User: A tryptophan sits beside a phenylalanine in this site on very short patch repair endonuclease, a DNA repair enzyme from Pseudomonadota. How does the minibinder meet that pair?

Target: MPVPSSAVSRRMARTRGKDNPRERELRSALHRQGLRFRIHYAIPGTKRSIDIAFTKWRLAVFCDGCFWHGCPIHATTPKTNQEWWKDKIATNKARDLDTDSRLTSAGWQVLRIWEHVTVDDAIALIRSQLQQISAREPARAQRANER

Starting binder: PKEEVLELAEAVAKAETKEEMENLISQVENLANEISEAGKETGFLDPLASLYFYLEELLKNLDNPEKREETYEKAREVVREVLAA

Co-folded model of the target and the binder:
């Protein structure tokens, strides 16, 4: 009789692996809005990627987890291992700044959205930013229409 | 979140490959975000932080079985601590 991987391991792989359920819900909603984007879009010269990339508009959207990126509302420092946690959060923030700098130097706009933001509010933020880019750079809007 | 933290701790204690360890890191990250956002039972963030640290130690010591075994024992201590909570 084969020993099954525990139901626990299968459940965890289904819900916790590479696919972030919150990010997946946002992607589905953006698609239903008729928006076109790429996911996990590689950032040249790094092993990092943009969570949701609107390549035609050069808008990079990141879905930041509240705990690991230091959300001002929800960040809670555990009582044990505080030095490690503070260092880890600081490292994550520094990595985010470096990523933002690389992207802006390459002509991208960067929008970081906390995962506690509802899907509807996240869509509103994204559409507002796309609208601002479109108004400032008519050539990009024209390129999108020609495709 | 007690059952999910237990499941992660048990999985860390049994992780053998780099791919398993990286997958578990993602799972620990996601669960910590969920607990933090809920603002309830945040005491479980401590064992999750320990598991993240141990996963990084395992990754650094892929070619050092003695160091990994020390880390697995620490992960098993997390299982016992979470069970007692």

Reply: All structures and binding outcomes here come from a model, not from measurement. The pair is the target's Trp68 and Phe67, and binder helix 2 lies against it. Helix 3 reaches the target's Trp84, Trp85 and the loop around Pro78, while helix 1 touches its N-terminal helix. Each design is compared with the template, the best binder so far.

User: What do E37I and Y52M do?

Reply: Binder Glu37, in helix 2, forms a salt bridge with target Arg22 but lies near the negative Glu115. Binder Tyr52, in helix 3, touches target Trp68 and Trp84 and hydrogen-bonds to Lys88. Predicted affinity increases, and this design becomes the template. In a shifted pose, Ile37 meets target Cys66, Glu115 and His116, while Met52 keeps both tryptophans. Relief of charge repulsion may contribute, though neither substitution is isolated.

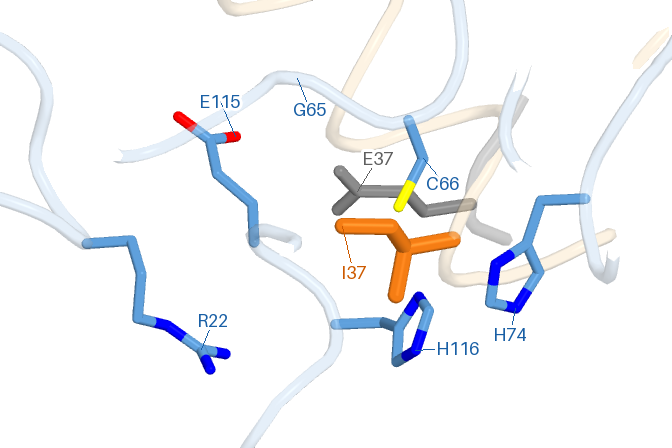
E37I near target Arg22, Cys66, Glu115 and His116, with the old side chain gray, the new one orange and target residues blue. Here and below, any dashes link polar atoms that lie close in one sampled model; only those that persist from model to model count as bonds in the text.

User: And F53I with A85R?

Reply: Binder Phe53, in helix 3, rests on target Trp84, and the binder's terminal Ala85 has no steady partner. Predicted binding is essentially unchanged, so the template stays. Ile53 touches target Asn81 and Trp84, while Arg85 finds no lasting contact.

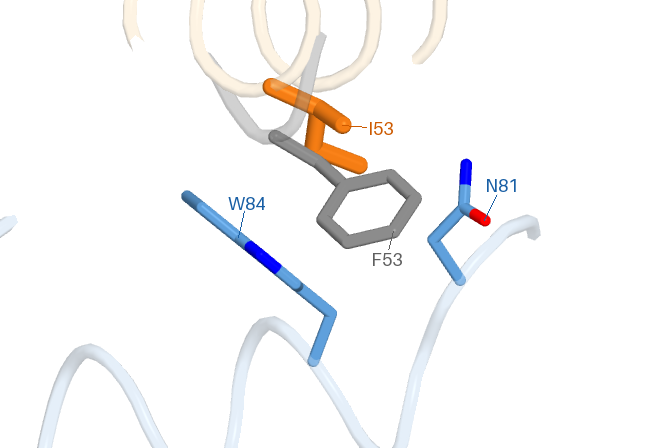
F53I beside target Asn81 and Trp84.

User: What about N30E and D46K?

Reply: Binder Asn30, in helix 2, hydrogen-bonds to the backbone of target Asp19. Binder Asp46, in helix 3, lies against target Pro78 and bonds to the Lys79 backbone. This design is far less likely to bind, by the model, and has no reliable pose. Glutamate might repel target Asp19, or lysine might forfeit the backbone bond.

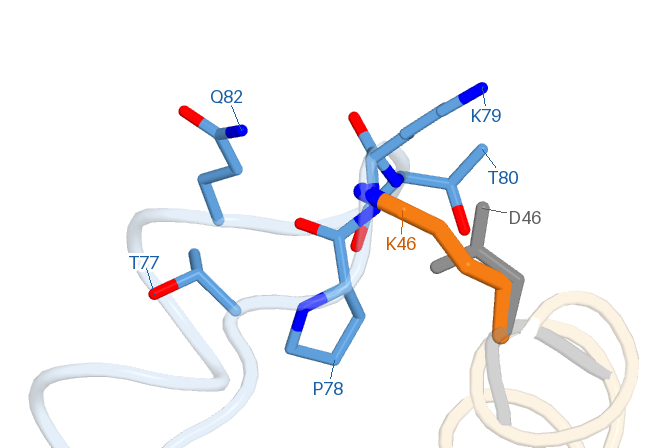
D46K laid onto the earlier design's pose, near target Pro78, Lys79 and Thr80.

User: How do S36F and D46V fare?

Reply: Binder Ser36, in helix 2, touches target Phe67 and bonds to the His74 backbone, while Asp46 holds the target's Lys79 loop. Predicted affinity decreases sharply, and the binder cannot be placed with confidence. Phenylalanine may be too bulky here, and valine's side chain cannot hydrogen-bond. Either could be responsible.

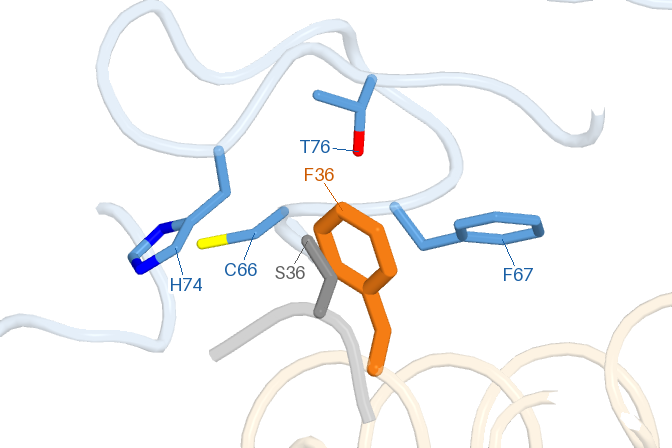
S36F near target Cys66, Phe67, His74 and Thr76.

User: What does F53I do alone?

Reply: Binder Phe53 again starts against target Trp84. The design comes out about level in the prediction and is not kept. Ile53 retains that contact and adds target Asn81, suggesting that an aromatic ring is optional here.

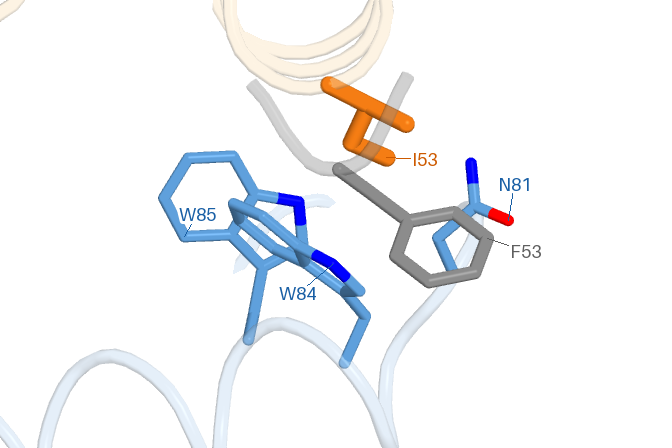
F53I with target Asn81, Trp84 and Trp85.

User: And S26Q with N33V?

Reply: Both are in helix 2. Binder Ser26 hydrogen-bonds to the target backbone at Gly17, and binder Asn33 does so at Cys66 and Phe67. Predicted binding is reduced. The pose moves, leaving Gln26 against target Lys18 and Val33 against target Glu115. Losing the backbone bonds at either position plausibly explains the decline.

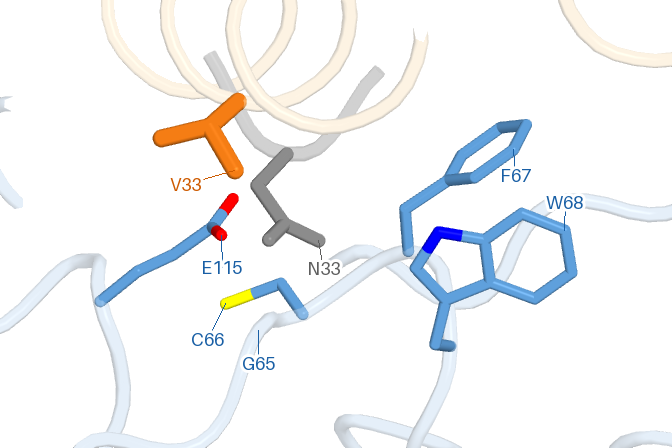
N33V near target Gly65, Cys66, Phe67 and Glu115.

User: What happens with N33L and E56D?

Reply: Binder Asn33 makes those same backbone bonds, and Glu56, in helix 3, forms a salt bridge with target Lys88. The design comes out behind in the prediction. The binder shifts, with Leu33 touching target Glu115 and the shorter Asp56 bonding to target Trp84. Binder Glu29 also loses its backbone bond to target Trp68. The new contacts apparently do not repay the lost polar ones.

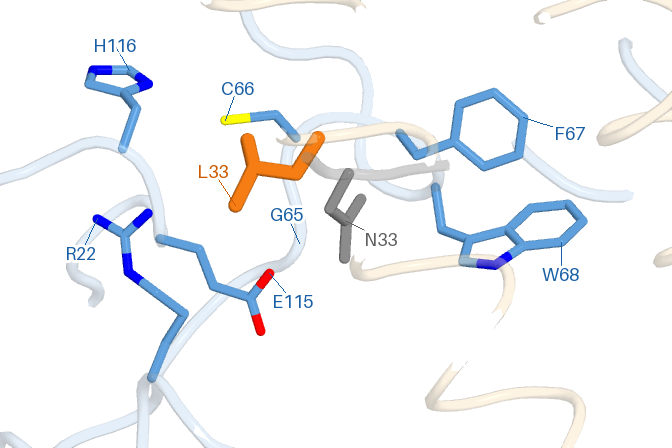
N33L near target Cys66, Phe67, Trp68 and Glu115.

User: How about E29V and D46L?

Reply: Binder Glu29, in helix 2, lies against target Trp68, and binder Asp46 bonds to target Lys79. Predicted binding is greatly reduced, with no dependable pose to inspect. Every design replacing Asp46 has fallen far behind, which suggests that its backbone bond matters, although each carries a second substitution.

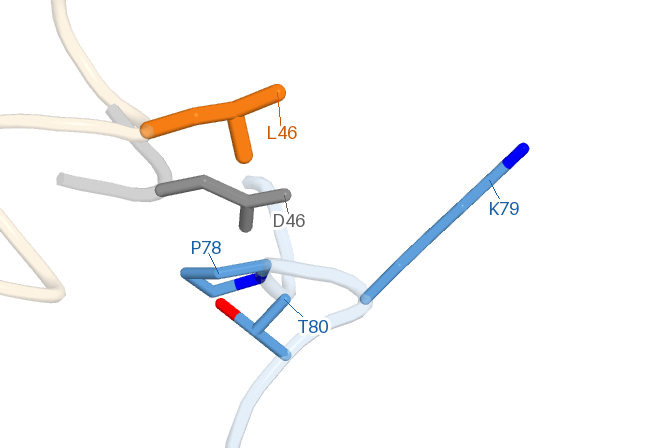
D46L beside target Pro78, Lys79 and Thr80.

User: What does A49V do?

Reply: Binder Ala49, in helix 3, touches target Pro78 and Trp85. Predicted affinity increases greatly, and A49V joins the template. Valine keeps both contacts and reaches target Phe67 and Trp84, probably filling a hydrophobic space that alanine leaves partly empty. Nearby, binder Asp46 and Ser50 gain hydrogen bonds to target Thr80 and Asn81, respectively.

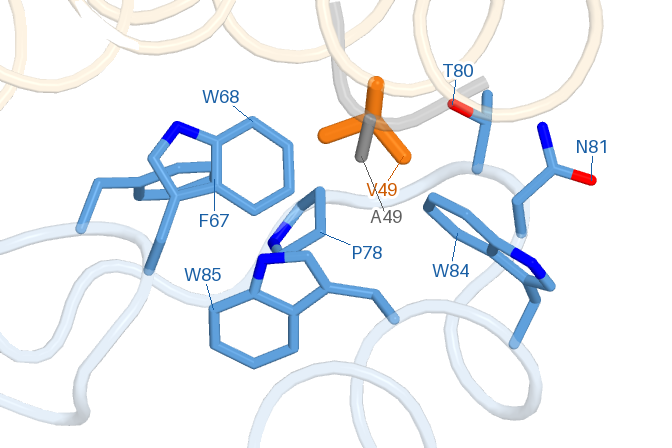
A49V among target Phe67, Pro78, Trp84 and Trp85.

User: And I37S?

Reply: Binder Ile37 sits against target Cys66, Glu115 and His116. With serine, the design is less likely to bind, by the model. Ser37 no longer reaches Glu115, and helix 1 loses contacts with target Ser9 and Met12. Since serine is also uncharged, isoleucine's nonpolar bulk seems to matter beyond the removal of glutamate's charge.

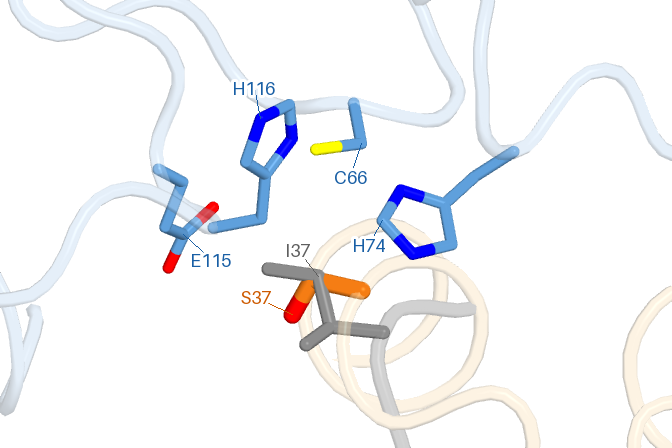
I37S near target Cys66, His74, Glu115 and His116.

User: What about N33E with M52Y?

Reply: Binder Asn33 bonds to the backbone of target Cys66 and Phe67, and Met52 lies on target Trp68 and Trp84. Predicted affinity decreases. In an altered pose, Glu33 keeps the backbone bonds and adds one to Trp68, while Tyr52 regains target Lys88. However, Glu33 brings a negative charge close to target Glu115, and helix 1 loses contacts, which may outweigh the added bonds.

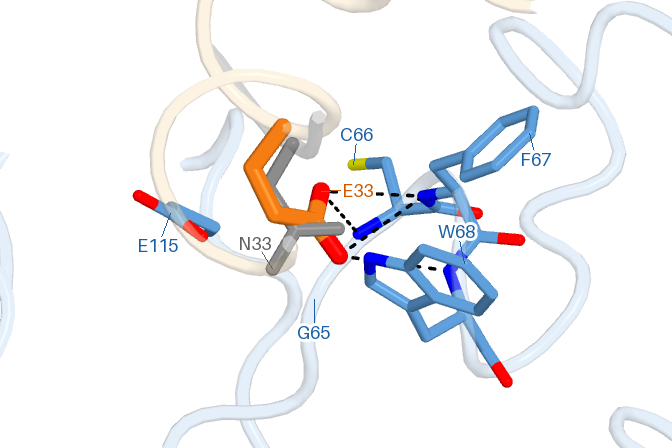
N33E beside target Cys66, Phe67, Trp68 and Glu115.

User: How does N23D fare?

Reply: Binder Asn23, in helix 2, hydrogen-bonds to the backbone of target Ala13 and Thr15. Predicted binding stays about the same, and the template stands. Asp23 only grazes that stretch, so these particular bonds appear dispensable.

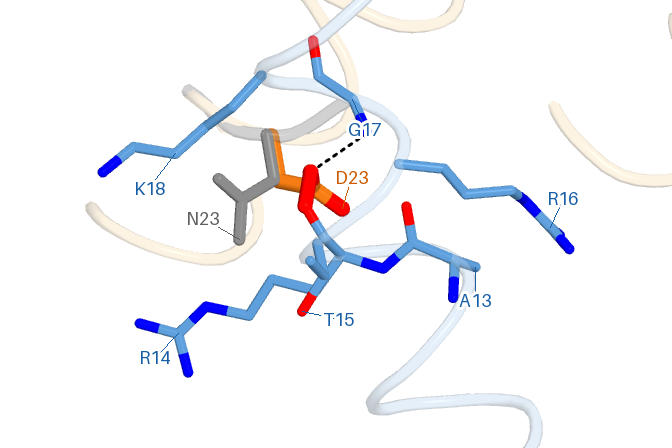
N23D along the target from Ala13 to Lys18.

User: And S36A with F53I?

Reply: Binder Ser36 touches target Phe67 and bonds to the His74 backbone, while Phe53 rests on target Trp84. This design comes out ahead in the prediction and becomes the template. Ala36 keeps the Phe67 contact without the hydrogen bond, and Ile53 meets target Asn81 and Trp84. Alanine's small size and preference for helices may help. F53I alone was neutral, but on an earlier template, so the credit remains uncertain.

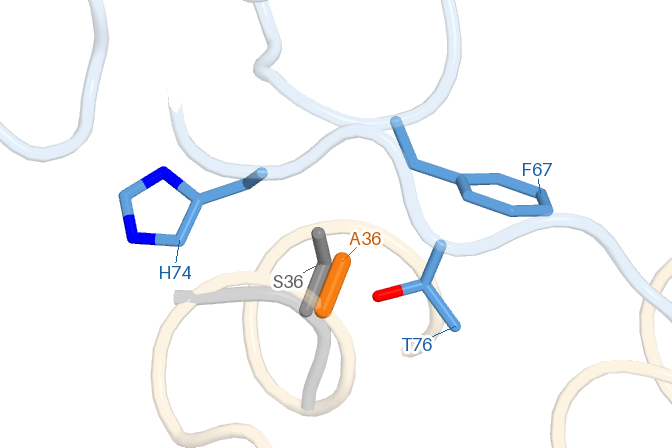
S36A beside target Phe67, His74 and Thr76.

User: What does E7Y do?

Reply: Binder Glu7, in helix 1, touches target Met12. Predicted affinity holds about steady, and the substitution is not carried forward. Tyr7 spreads over target Pro4, Ser9, Met12 and Ala13 and bonds to the Ala13 backbone. These contacts do not explain the lack of gain.

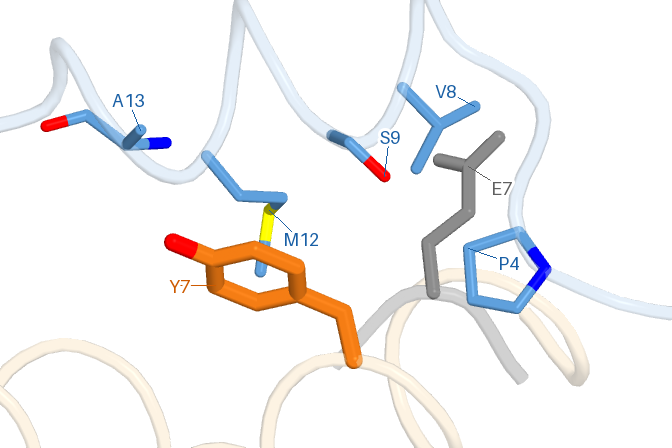
E7Y near target Pro4, Ser9, Met12 and Ala13.

User: What about A36Q and L45Y?

Reply: Binder Ala36 touches target Phe67, and Leu45, in helix 3, touches target Phe67 and Thr76. Predicted binding is reduced. Gln36 adds target Cys66, His74 and a bond to the Phe67 backbone, and Tyr45 adds target Pro78. Yet binder Ile37 loses target Cys66, and binder Ser50 loses its bond to target Asn81, so the larger side chains may be displacing their neighbors.

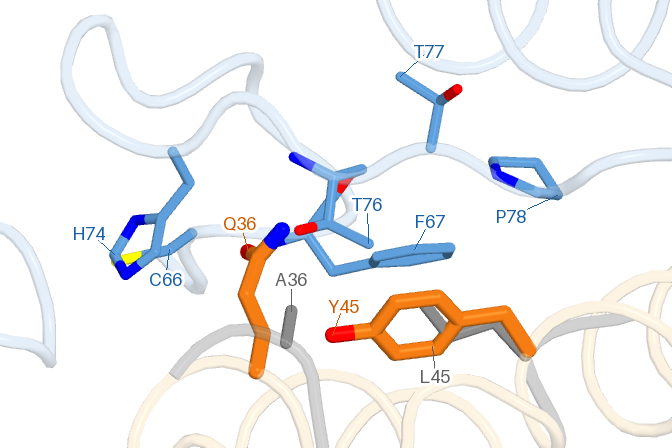
A36Q and L45Y near target Phe67, His74, Thr76 and Pro78.

User: And E4L with L24V?

Reply: Binder Glu4, in helix 1, has no consistent contact, and Leu24, in helix 2, touches target Ala13. The prediction is practically unchanged, so the template stays. Leu4 finds no partner either, and Val24 just brushes target Met12, suggesting that both positions are peripheral.

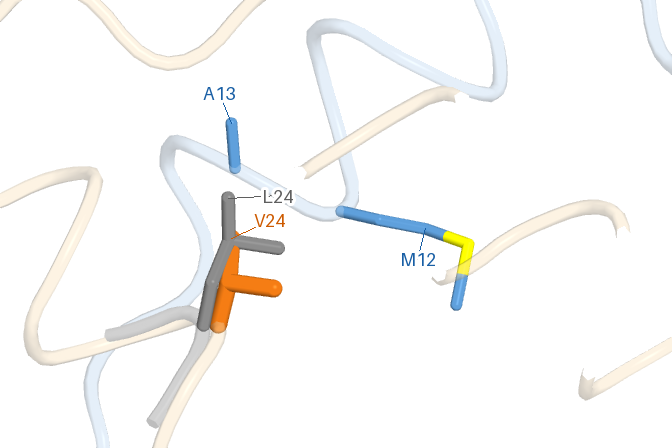
L24V beside target Met12 and Ala13.

User: Which design is best overall?

Reply: The one carrying S36A, E37I, A49V, Y52M and F53I. It is far more likely to bind than the start, by the model, and its interface is predicted with confidence.

Final binder: PKEEVLELAEAVAKAETKEEMENLISQVENLANEIAIAGKETGFLDPLVSLMIYLEELLKNLDNPEKREETYEKAREVVREVLAA

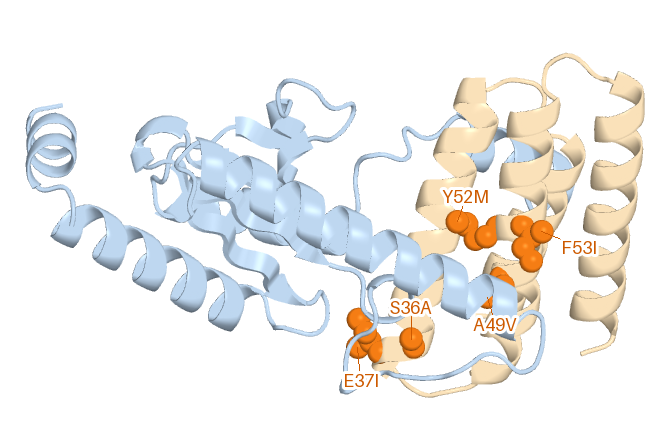
The final complex, with the target pale blue, the binder pale orange and side chains that differ from the start as orange spheres.

User: What does this target want from a binder?

Reply: The predictions favor helices 2 and 3 fitting closely around the target's Phe67, Trp68 and Trp84. The clearest preferences are valine at binder position 49, among the aromatic rings, and isoleucine at 37, against target Cys66, Glu115 and His116. Binder Ala36 and Met52 suit this surface too, though each arrives with another substitution, and position 53 accepts isoleucine or phenylalanine.

The predictions also favor keeping binder Asn33 and Asp46, short polar residues that bond to the target backbone, although that evidence comes from paired substitutions. They disfavor negative charge near target Glu115 and, less certainly, bulk at binder position 36. Extra contacts with the target's N-terminal helix bring little predicted benefit, so the priority is snug nonpolar packing at the aromatic core, with the backbone bonds of Asn33 and Asp46 intact.